# Binding a Streptomyces response regulator with an antibody Fv

This site on a response regulator transcription factor from Streptomyces poses a mixed chemical problem. Its helices offer small nonpolar side chains next to charged ones, and its C-terminal tail exposes backbone groups. A binder must cover the nonpolar surface while replacing the hydrogen bonds that polar groups would otherwise make with water.

The target sequence, possibly a single domain, is: MSHREIEVVRLLAEGRSNRAIAEALYLSEATVKTHLVRVHRKLRVDNRAAAVSAAVRRGLLELT

The starting Fv is: VH: EVQLVQSGAEVKKPGASVKVSCKASGYDFATYPMHWVRQAPGQGLEWIGGIYSFAGVAYYRRKFQGRVTMTADTSTSTVYMELSSLRSEDTAVYYCARHHRDSVRGLNYLDYWGQGTLVTVSS VL: DVQVTQSPSSLSASVGDRVTITCRSSQSIRSSDGRDKLSWYLHKPGKAPQLLIYDASNRASGVPDRFSGSGSGTDFTLTISSLQPEDFATYYCLQLYKSSLTFGQGTKVEIK

Predicted structure:
Amino acid sequence: MSHREIEVVRLLAEGRSNRAIAEALYLSEATVKTHLVRVHRKLRVDNRAAAVSAAVRRGLLELT
Amino acid sequence: EVQLVQSGAEVKKPGASVKVSCKASGYDFATYPMHWVRQAPGQGLEWIGGIYSFAGVAYYRRKFQGRVTMTADTSTSTVYMELSSLRSEDTAVYYCARHHRDSVRGLNYLDYWGQGTLVTVSS
Amino acid sequence: DVQVTQSPSSLSASVGDRVTITCRSSQSIRSSDGRDKLSWYLHKPGKAPQLLIYDASNRASGVPDRFSGSGSGTDFTLTISSLQPEDFATYYCLQLYKSSLTFGQGTKVEIK
């Protein structure tokens, strides 16, 4: 996954909406949705919760 | 309001296991990691491990690896810690604590704690 | 793997005294975001621990101004500028670097 995709997933793991992620990363909401589509495809998941779970299991997100 | 309510005190014999629960309310359980911390009589605070509540992925202090299992049940917003092969030195008050992490605002700390569960290991 | 050592292990003080407690980590706990992953907690018998300071120097909400944190990298200090009766407790530093947490052994602040 790209650096930007990891940043999106990290903020998703913190319980943020697409709008909040877009604001935090200085992106449009549409761009955030595009990143999430790519993340779902790369992690072979079909929802936000599964994306976070897969990222954690693959060591892409740290506990702290 | 955020609350963490732990299961009641336990008395166990050496060699047994104990499973302590921590029920969360007042927040989105899945998005906050949970940690377990203990304090034995006359001792300081000791981190046991932590779990991503949604993913069910746990990280354990090396000292407890092989004796501790942490699990989460998102349907009941409850985290469990099971400690096996109990010894007298495992006598302690066990706390669950929520990990508030906000990477944008730089927040990274344990903000809410359960009331504590006394586990006594004696023959 | 990160070791954390507090000093002193105990101290006696009077109301109004300035108290300093130090915490040293065996390696830098500054993450890639530039923040030192060090927090301070207050603990009284029969109560859950209470957060005072996070990221080395930030006071948590509701924590009085007399509590301050400083330091970076491996050396950190908690200062209580004027000790109050409710401040007699045990204080712990906590490192939260990567996927592990380590408490210092604690500093008991007792009334003189």
């Amino acid at each position: 996954m790209s650096h930007r995709e990891i940043e999106v997933v990290r903020l998703l793991a913190e319980g943020r909406s697409n709008r909040a992620i877009a604001e935090a990363l200085y992106l449009s909401e549409a761009t955030v949705k595009t990143h999430l589509v790519r993340v779902h495809r790369k992690l072979r998941v079909d929802n936000r919760a599964a994306a976070v779970s897969a990222a954690v299991r693959r060591g892409l997100l740290e506990l702290t | 309001e955020v609350q963490l309510v732990q299961s009641g005190a336990e008395v166990k014999k050496p060699g047994a296991s104990v499973k302590v629960s921590c029920k969360a309310s007042g927040y989105d359980f899945a998005t906050y990691p949970m940690h377990w911390v203990r304090q034995a009589p006359g001792q300081g605070l000791e981190w046991i491990g932590g779990i991503y509540s949604f993913a069910g992925v746990a990280y354990y202090r090396r000292k407890f690896q092989g004796r501790v299992t942490m699990t989460a049940d998102t349907s009941t917003s409850t985290v469990y810690m099971e400690l096996s092969s109990l010894r007298s030195e495992d006598t302690a008050v066990y706390y669950c604590a929520r990990h508030h992490r906000d990477s944008v605002r730089g927040l990274n700390y344990l903000d809410y704690w359960g009331q504590g569960t006394l586990v006594t290991v004696s023959s | 793997d990160v070791q954390v050592t507090q000093s002193p292990s105990s101290l006696s003080a009077s109301v109004g005294d300035r108290v300093t407690i130090t915490c040293r980590s065996s390696q830098s706990i500054r993450s890639s975001d530039g923040r030192d992953k060090l927090s301070w907690y207050l603990h009284k018998p029969g109560k859950a621990p209470q957060l005072l300071i996070y990221d080395a120097s930030n006071r948590a909400s509701g924590v009085p101004d007399r509590f301050s944190g400083s330091g970076s990298g491996t050396d950190f200090t908690l200062t209580i500028s004027s000790l109050q009766p409710e401040d007699f407790a045990t204080y712990y530093c906590l490192q939260l670097y990567k996927s592990s947490l380590t408490f210092g052994q604690g500093t008991k602040v007792e009334i003189k």

Numbering is sequential along each chain, and binder residues are marked heavy or light. All structures, and all judgments of whether a substitution helps, harms or preserves binding, are computed rather than measured. Each variant is compared with the baseline, the best design so far.

## Light CDR3 and the target's tail

Light Leu96→Tyr leaves predicted binding about the same. Both residues hydrogen-bond to target Thr64 through their backbone. The ring adds packing on that threonine without evident benefit, so leucine stays.

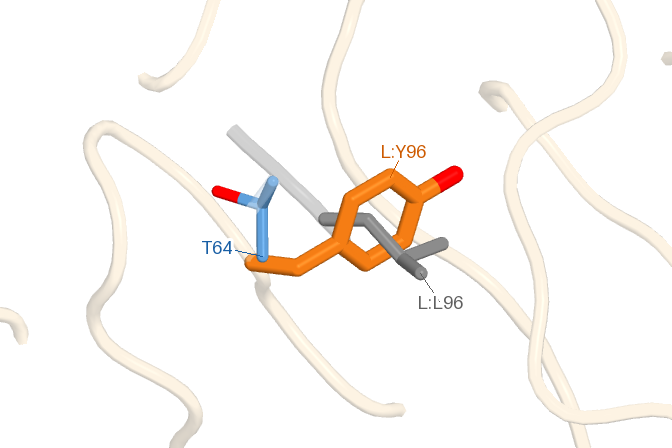
Light Leu96→Tyr beside target Thr64, with the old side chain gray, the new one orange and the target blue. The close-ups each come from a single predicted structure, whose polar contacts are dashed; a bond that most other predictions lack is treated as absent in the text.

Light Lys98→Arg ranks level with the baseline and is not kept. Either long, positive side chain lies against target Glu62, and an added backbone hydrogen bond with target Thr64 makes little difference.

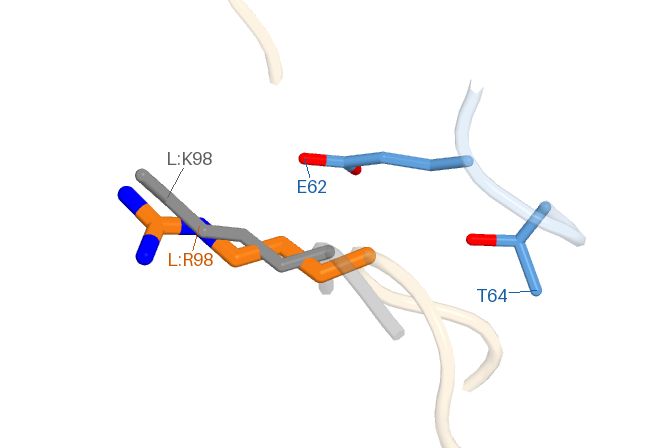
Light Lys98→Arg with target Glu62 and Thr64.

Light Ser99→Asn is predicted to strengthen binding greatly. Asparagine keeps serine's hydrogen bond to the backbone of target Leu63, adds packing on target Glu62 and bonds to target Thr64 through its own backbone. Heavy His99 and Arg101 lose their packing on that threonine. The longer amide plausibly fits the exposed tail better than a short hydroxyl does. This variant becomes the baseline.

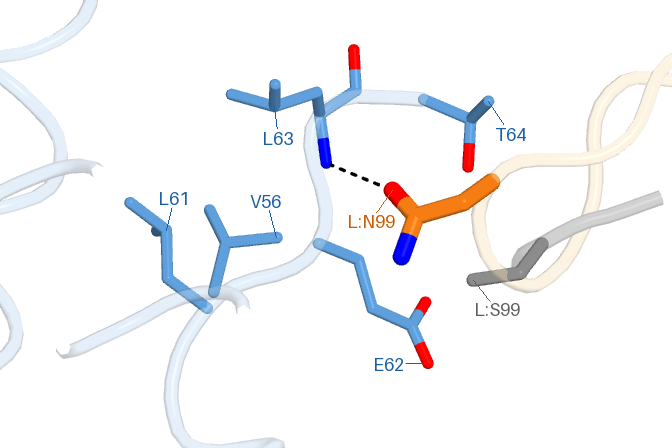
Light Ser99→Asn with target Val56 and Leu61 through Thr64.

## The heavy loops and the helical face

Heavy Tyr52→Ile has little effect on predicted binding. In the current baseline, tyrosine rests on target Ala13 and Leu63 and hydrogen-bonds to the alanine's backbone. Isoleucine only grazes this surface, but heavy Phe54 leaves target Ala49 for target Ala13, Gly15 and Val52, perhaps compensating. The substitution is not adopted.

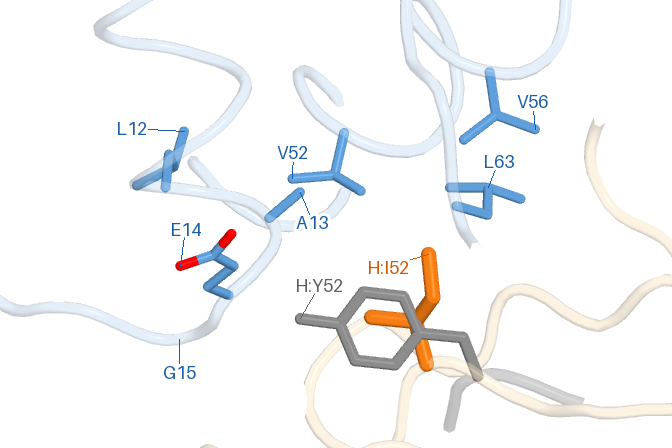
Heavy Tyr52→Ile near target Ala13, Val52, Val56 and Leu63.

With heavy Val57→Tyr, the modelled interface deteriorates. Valine sits against target Ser53, whereas tyrosine lies on target Val56 and Arg57. New contacts also appear elsewhere, so lost packing is no clear explanation. The ring may be too bulky for this helical surface, and valine stays.

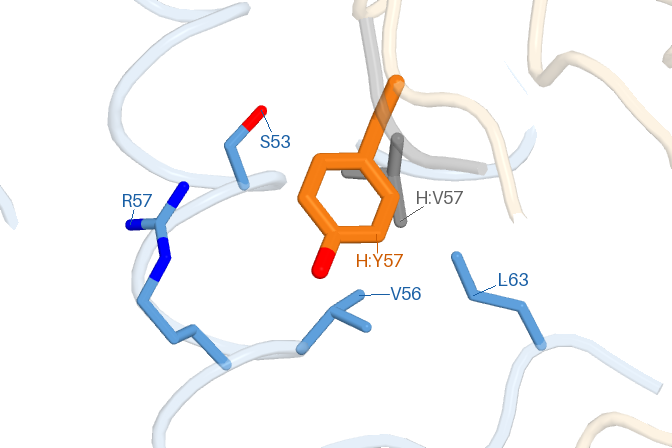
Heavy Val57→Tyr with target Ser53, Val56 and Arg57.

Heavy Val57→Ser/Arg101→Lys/Val104→Tyr ranks far lower and is dropped. In the baseline, the valines meet target Ser53 and Arg16 respectively, while arginine hydrogen-bonds to the backbone of target Ala13 and Leu63. The variant cannot be placed reliably on the target. Lysine may fail to reproduce arginine's spread of hydrogen bonds, but no single substitution can be blamed.

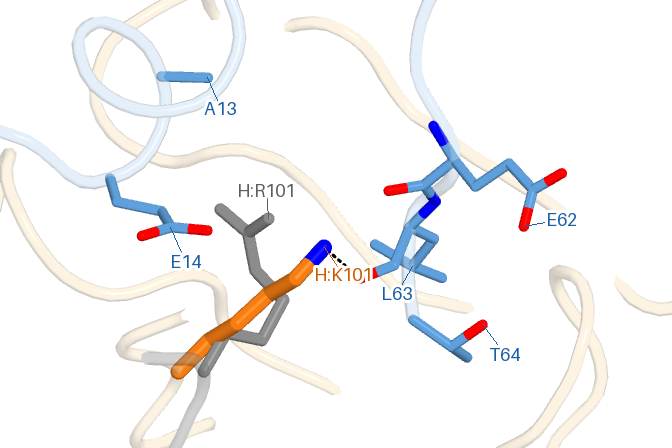
Heavy Arg101→Lys with target Ala13, Glu14 and Leu63.

Heavy Arg101→Asn/Asp102→Asn/Val104→Asp is predicted to weaken binding sharply, and is also discarded. It removes the arginine that reaches the target backbone, the aspartate that forms a salt bridge with target Arg16, and the valine that lies against that same residue. No dependable bound arrangement emerges, possibly because reach, charge pairing and nonpolar cover all change together.

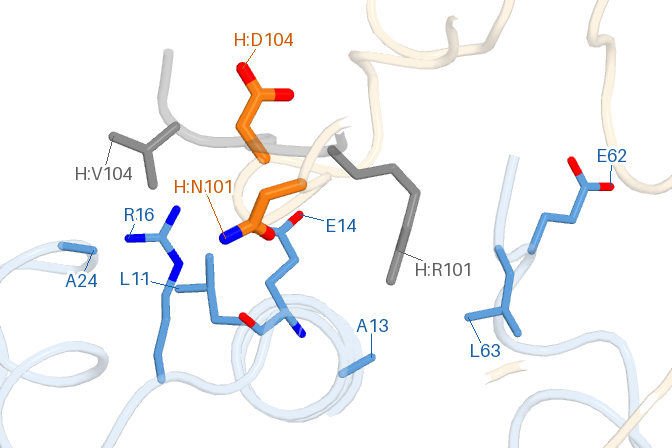
Heavy Arg101→Asn/Val104→Asp laid onto the earlier design's pose, near target Ala13, Glu14, Arg16 and Leu63.

Heavy Ala30→Thr/Thr31→Ser/Tyr52→Ile improves the modelled interface. Heavy Thr30 brushes target Gly15, where alanine had no steady contact, and heavy Ser31 touches that glycine more lightly than threonine did. Heavy Ile52 gives up tyrosine's hydrogen bond but settles on target Val52 and Leu63, a reasonable match of aliphatic surfaces. Heavy Phe54 again gains target Ala13, Gly15 and Val52.

Since the isoleucine alone is neutral, the gain seems to need one or both CDR1 substitutions, acting with it or independently. All three enter the baseline.

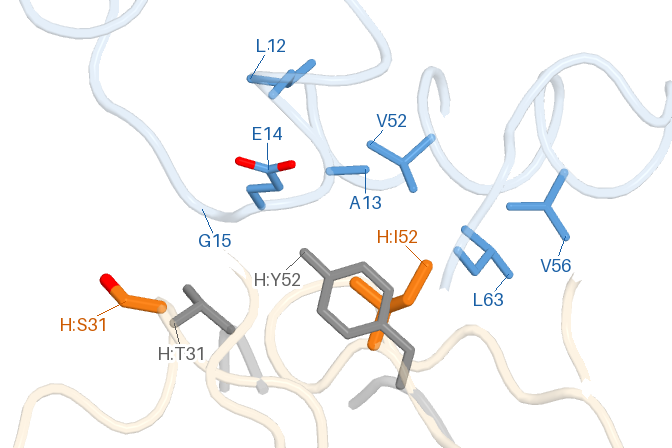
Heavy Thr31→Ser/Tyr52→Ile with target Glu14, Gly15, Val52 and Leu63.

## The CDR1 loops

Heavy Thr30→Ile ranks lower, so threonine stays. Both residues merely skim target Gly15. A hydrogen bond from light Asn99 to the backbone of target Leu61 disappears, but local contacts do not explain the result. A polar side chain may be more comfortable at this edge.

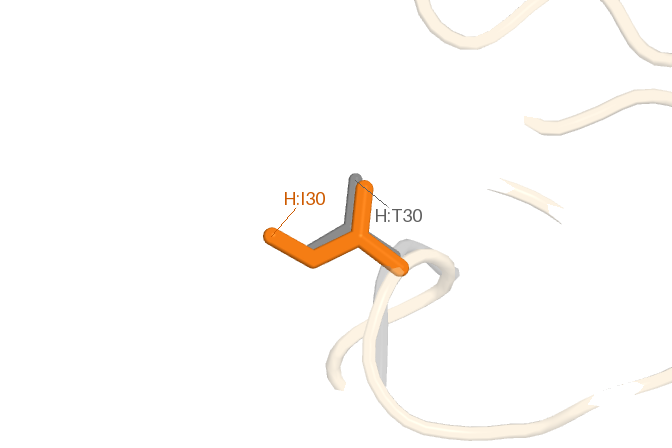
Heavy Thr30→Ile, with no target residue close enough to draw.

Heavy Pro33→Gly is predicted to strengthen binding and is carried forward. Neither residue steadily touches the target in this background. Heavy Arg101 shifts its packing from target Leu63 and Thr64 to target Glu14, and heavy Ile52 loses target Val52. Removing proline's rigid ring may let the neighbouring loops settle differently, an indirect effect that the contacts cannot establish.

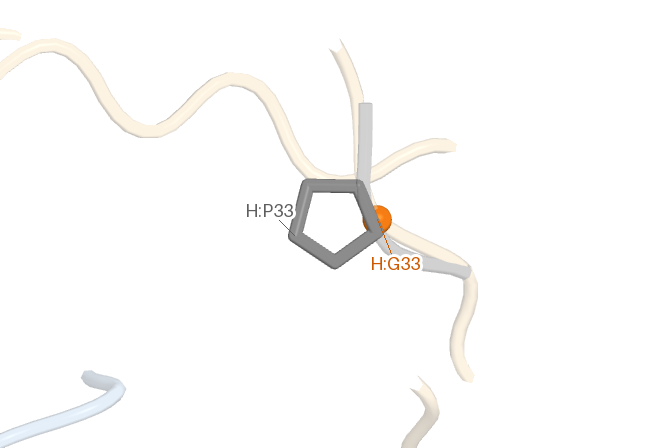
Heavy Pro33→Gly, with no target residue in drawing range.

Light Ile29→Val ranks about equal and is not kept. Neither side chain has a steady target partner. Hydrogen bonds from heavy Ser103 to target Arg10 and from light Asn99 to target Leu61 vanish at no apparent cost, suggesting that neither is essential.

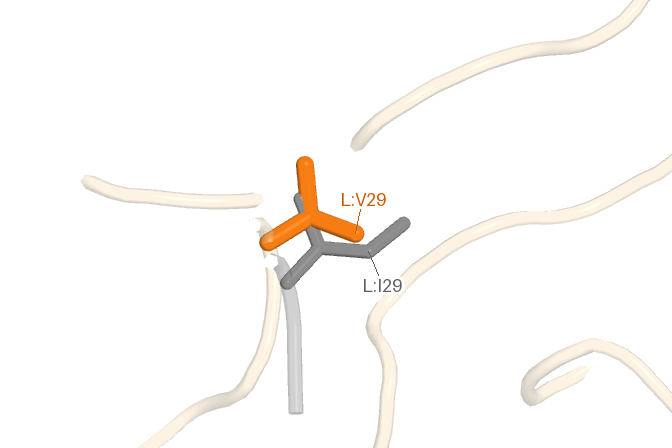
Light Ile29→Val, with no target residue near enough to show.

## The CDR3 loops and their surroundings

Light Leu96→Ile is predicted to weaken binding, and leucine is retained. The backbone hydrogen bond to target Thr64 gives way to a glancing contact, and heavy Arg101 moves from target Glu14 to that threonine. Tyrosine was tolerated here in the starting design, so the trouble may be isoleucine's branching next to the backbone rather than size.

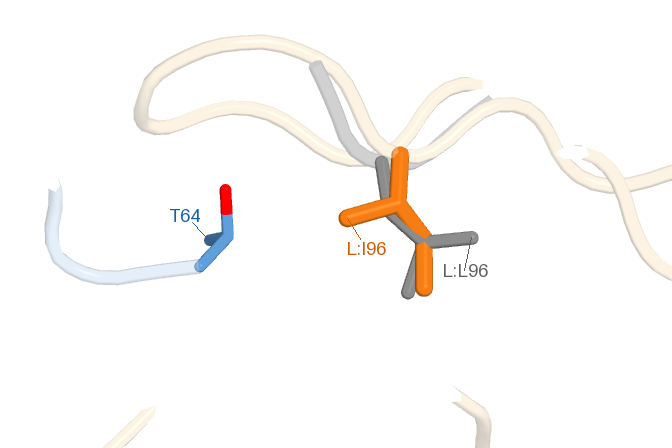
Light Leu96→Ile beside target Thr64.

Heavy Gly56→Asn leaves the modelled interface essentially unchanged. Neither residue engages the target steadily and no other contacts shift, so glycine stays.

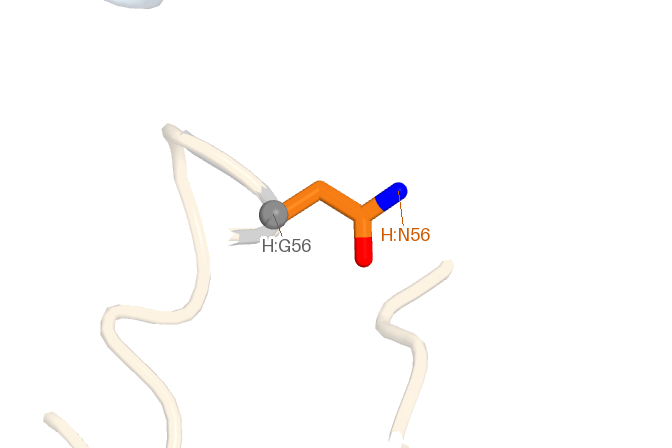
Heavy Gly56→Asn, with no target residue close enough to draw.

Heavy Asp28→Thr likewise preserves predicted binding without displacing the baseline. The position has no steady target contact before or after, and its negative charge appears dispensable.

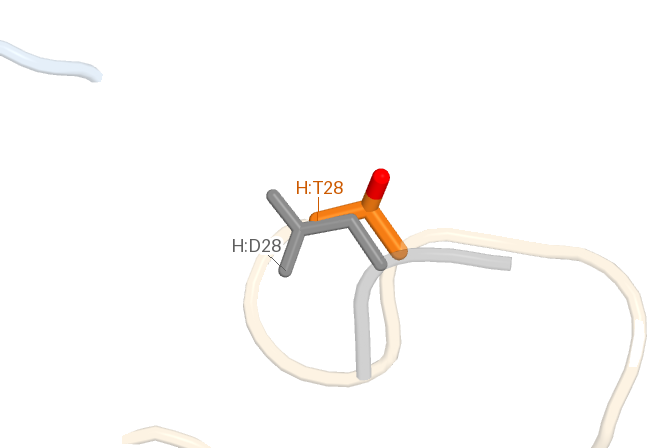
Heavy Asp28→Thr, with no target residue in drawing range.

With heavy Arg101→Asn/Ser103→Tyr/Asn108→Tyr, the modelled interface deteriorates severely. In the baseline, the arginine lies against target Glu14, the serine hydrogen-bonds to target Arg10 and Glu14, and the asparagine bonds to the backbone of target Thr64. The variant has no trustworthy placement and is dropped. Large rings may crowd this polar network, although their effect cannot be separated from the loss of arginine.

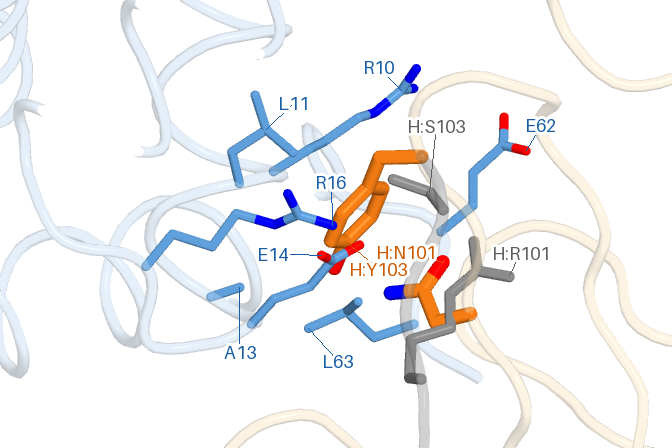
Heavy Arg101→Asn/Ser103→Tyr with target Arg10, Glu14, Arg16 and Leu63.

Light Lys37→Arg ranks alongside the baseline and is not adopted. Lysine forms a salt bridge with target Glu62 and both touches and hydrogen-bonds to target Thr64, whereas arginine holds no steady contact. The contacts do not explain this tolerance. Light Leu96 also loses its backbone hydrogen bond here, so that loss alone is unlikely to account for the result with light Ile96.

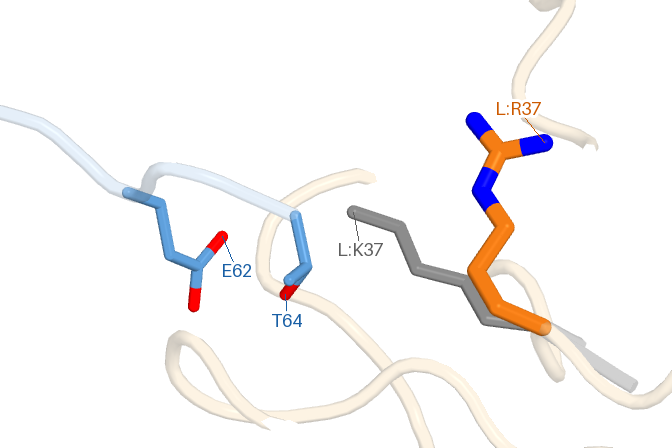
Light Lys37→Arg with target Glu62 and Thr64.

## The interface as a whole

The best design combines light Ser99→Asn with heavy Ala30→Thr/Thr31→Ser/Pro33→Gly/Tyr52→Ile. It ranks far higher than the start, and its interface is predicted with confidence.

Its sequence is: VH: EVQLVQSGAEVKKPGASVKVSCKASGYDFTSYGMHWVRQAPGQGLEWIGGIISFAGVAYYRRKFQGRVTMTADTSTSTVYMELSSLRSEDTAVYYCARHHRDSVRGLNYLDYWGQGTLVTVSS VL: DVQVTQSPSSLSASVGDRVTITCRSSQSIRSSDGRDKLSWYLHKPGKAPQLLIYDASNRASGVPDRFSGSGSGTDFTLTISSLQPEDFATYYCLQLYKNSLTFGQGTKVEIK

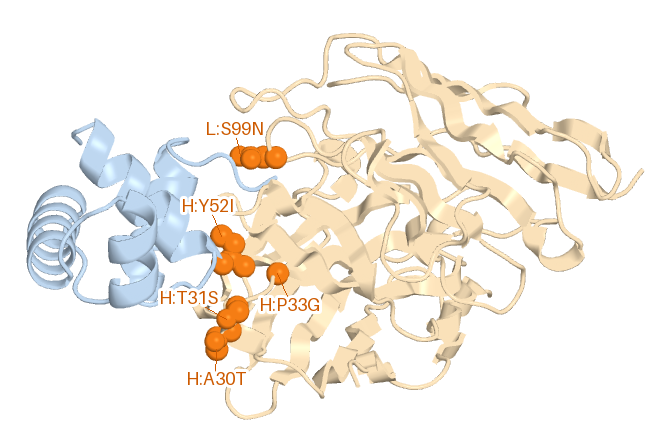
The whole final complex, with the target pale blue, the binder pale orange and side chains that differ from the start as orange spheres.

At the target's tail, the predictions favor hydrogen-bonding partners, above all asparagine at light 99, which engages target Leu61 through Thr64. Light Lys37, light Leu96 and heavy Asn108 add further contacts there.

On the helical face, they favor nonpolar cover from heavy Ile52, Phe54, Ala55 and a compact Val57. Nearby, they prefer glycine to proline at heavy 33, and favor small polar residues at heavy 30 and 31 as tested together with heavy Ile52.

Around target Glu14 and Arg16, they favor keeping heavy Arg101, Asp102, Ser103 and Val104, which supply reach, negative charge, a small hydroxyl and nonpolar packing. Every sharply lower variant replaces heavy Arg101, though always alongside other substitutions. The changes to avoid are such combined rewrites of heavy CDR3, tyrosine at heavy 57, and isoleucine at heavy 30 or light 96.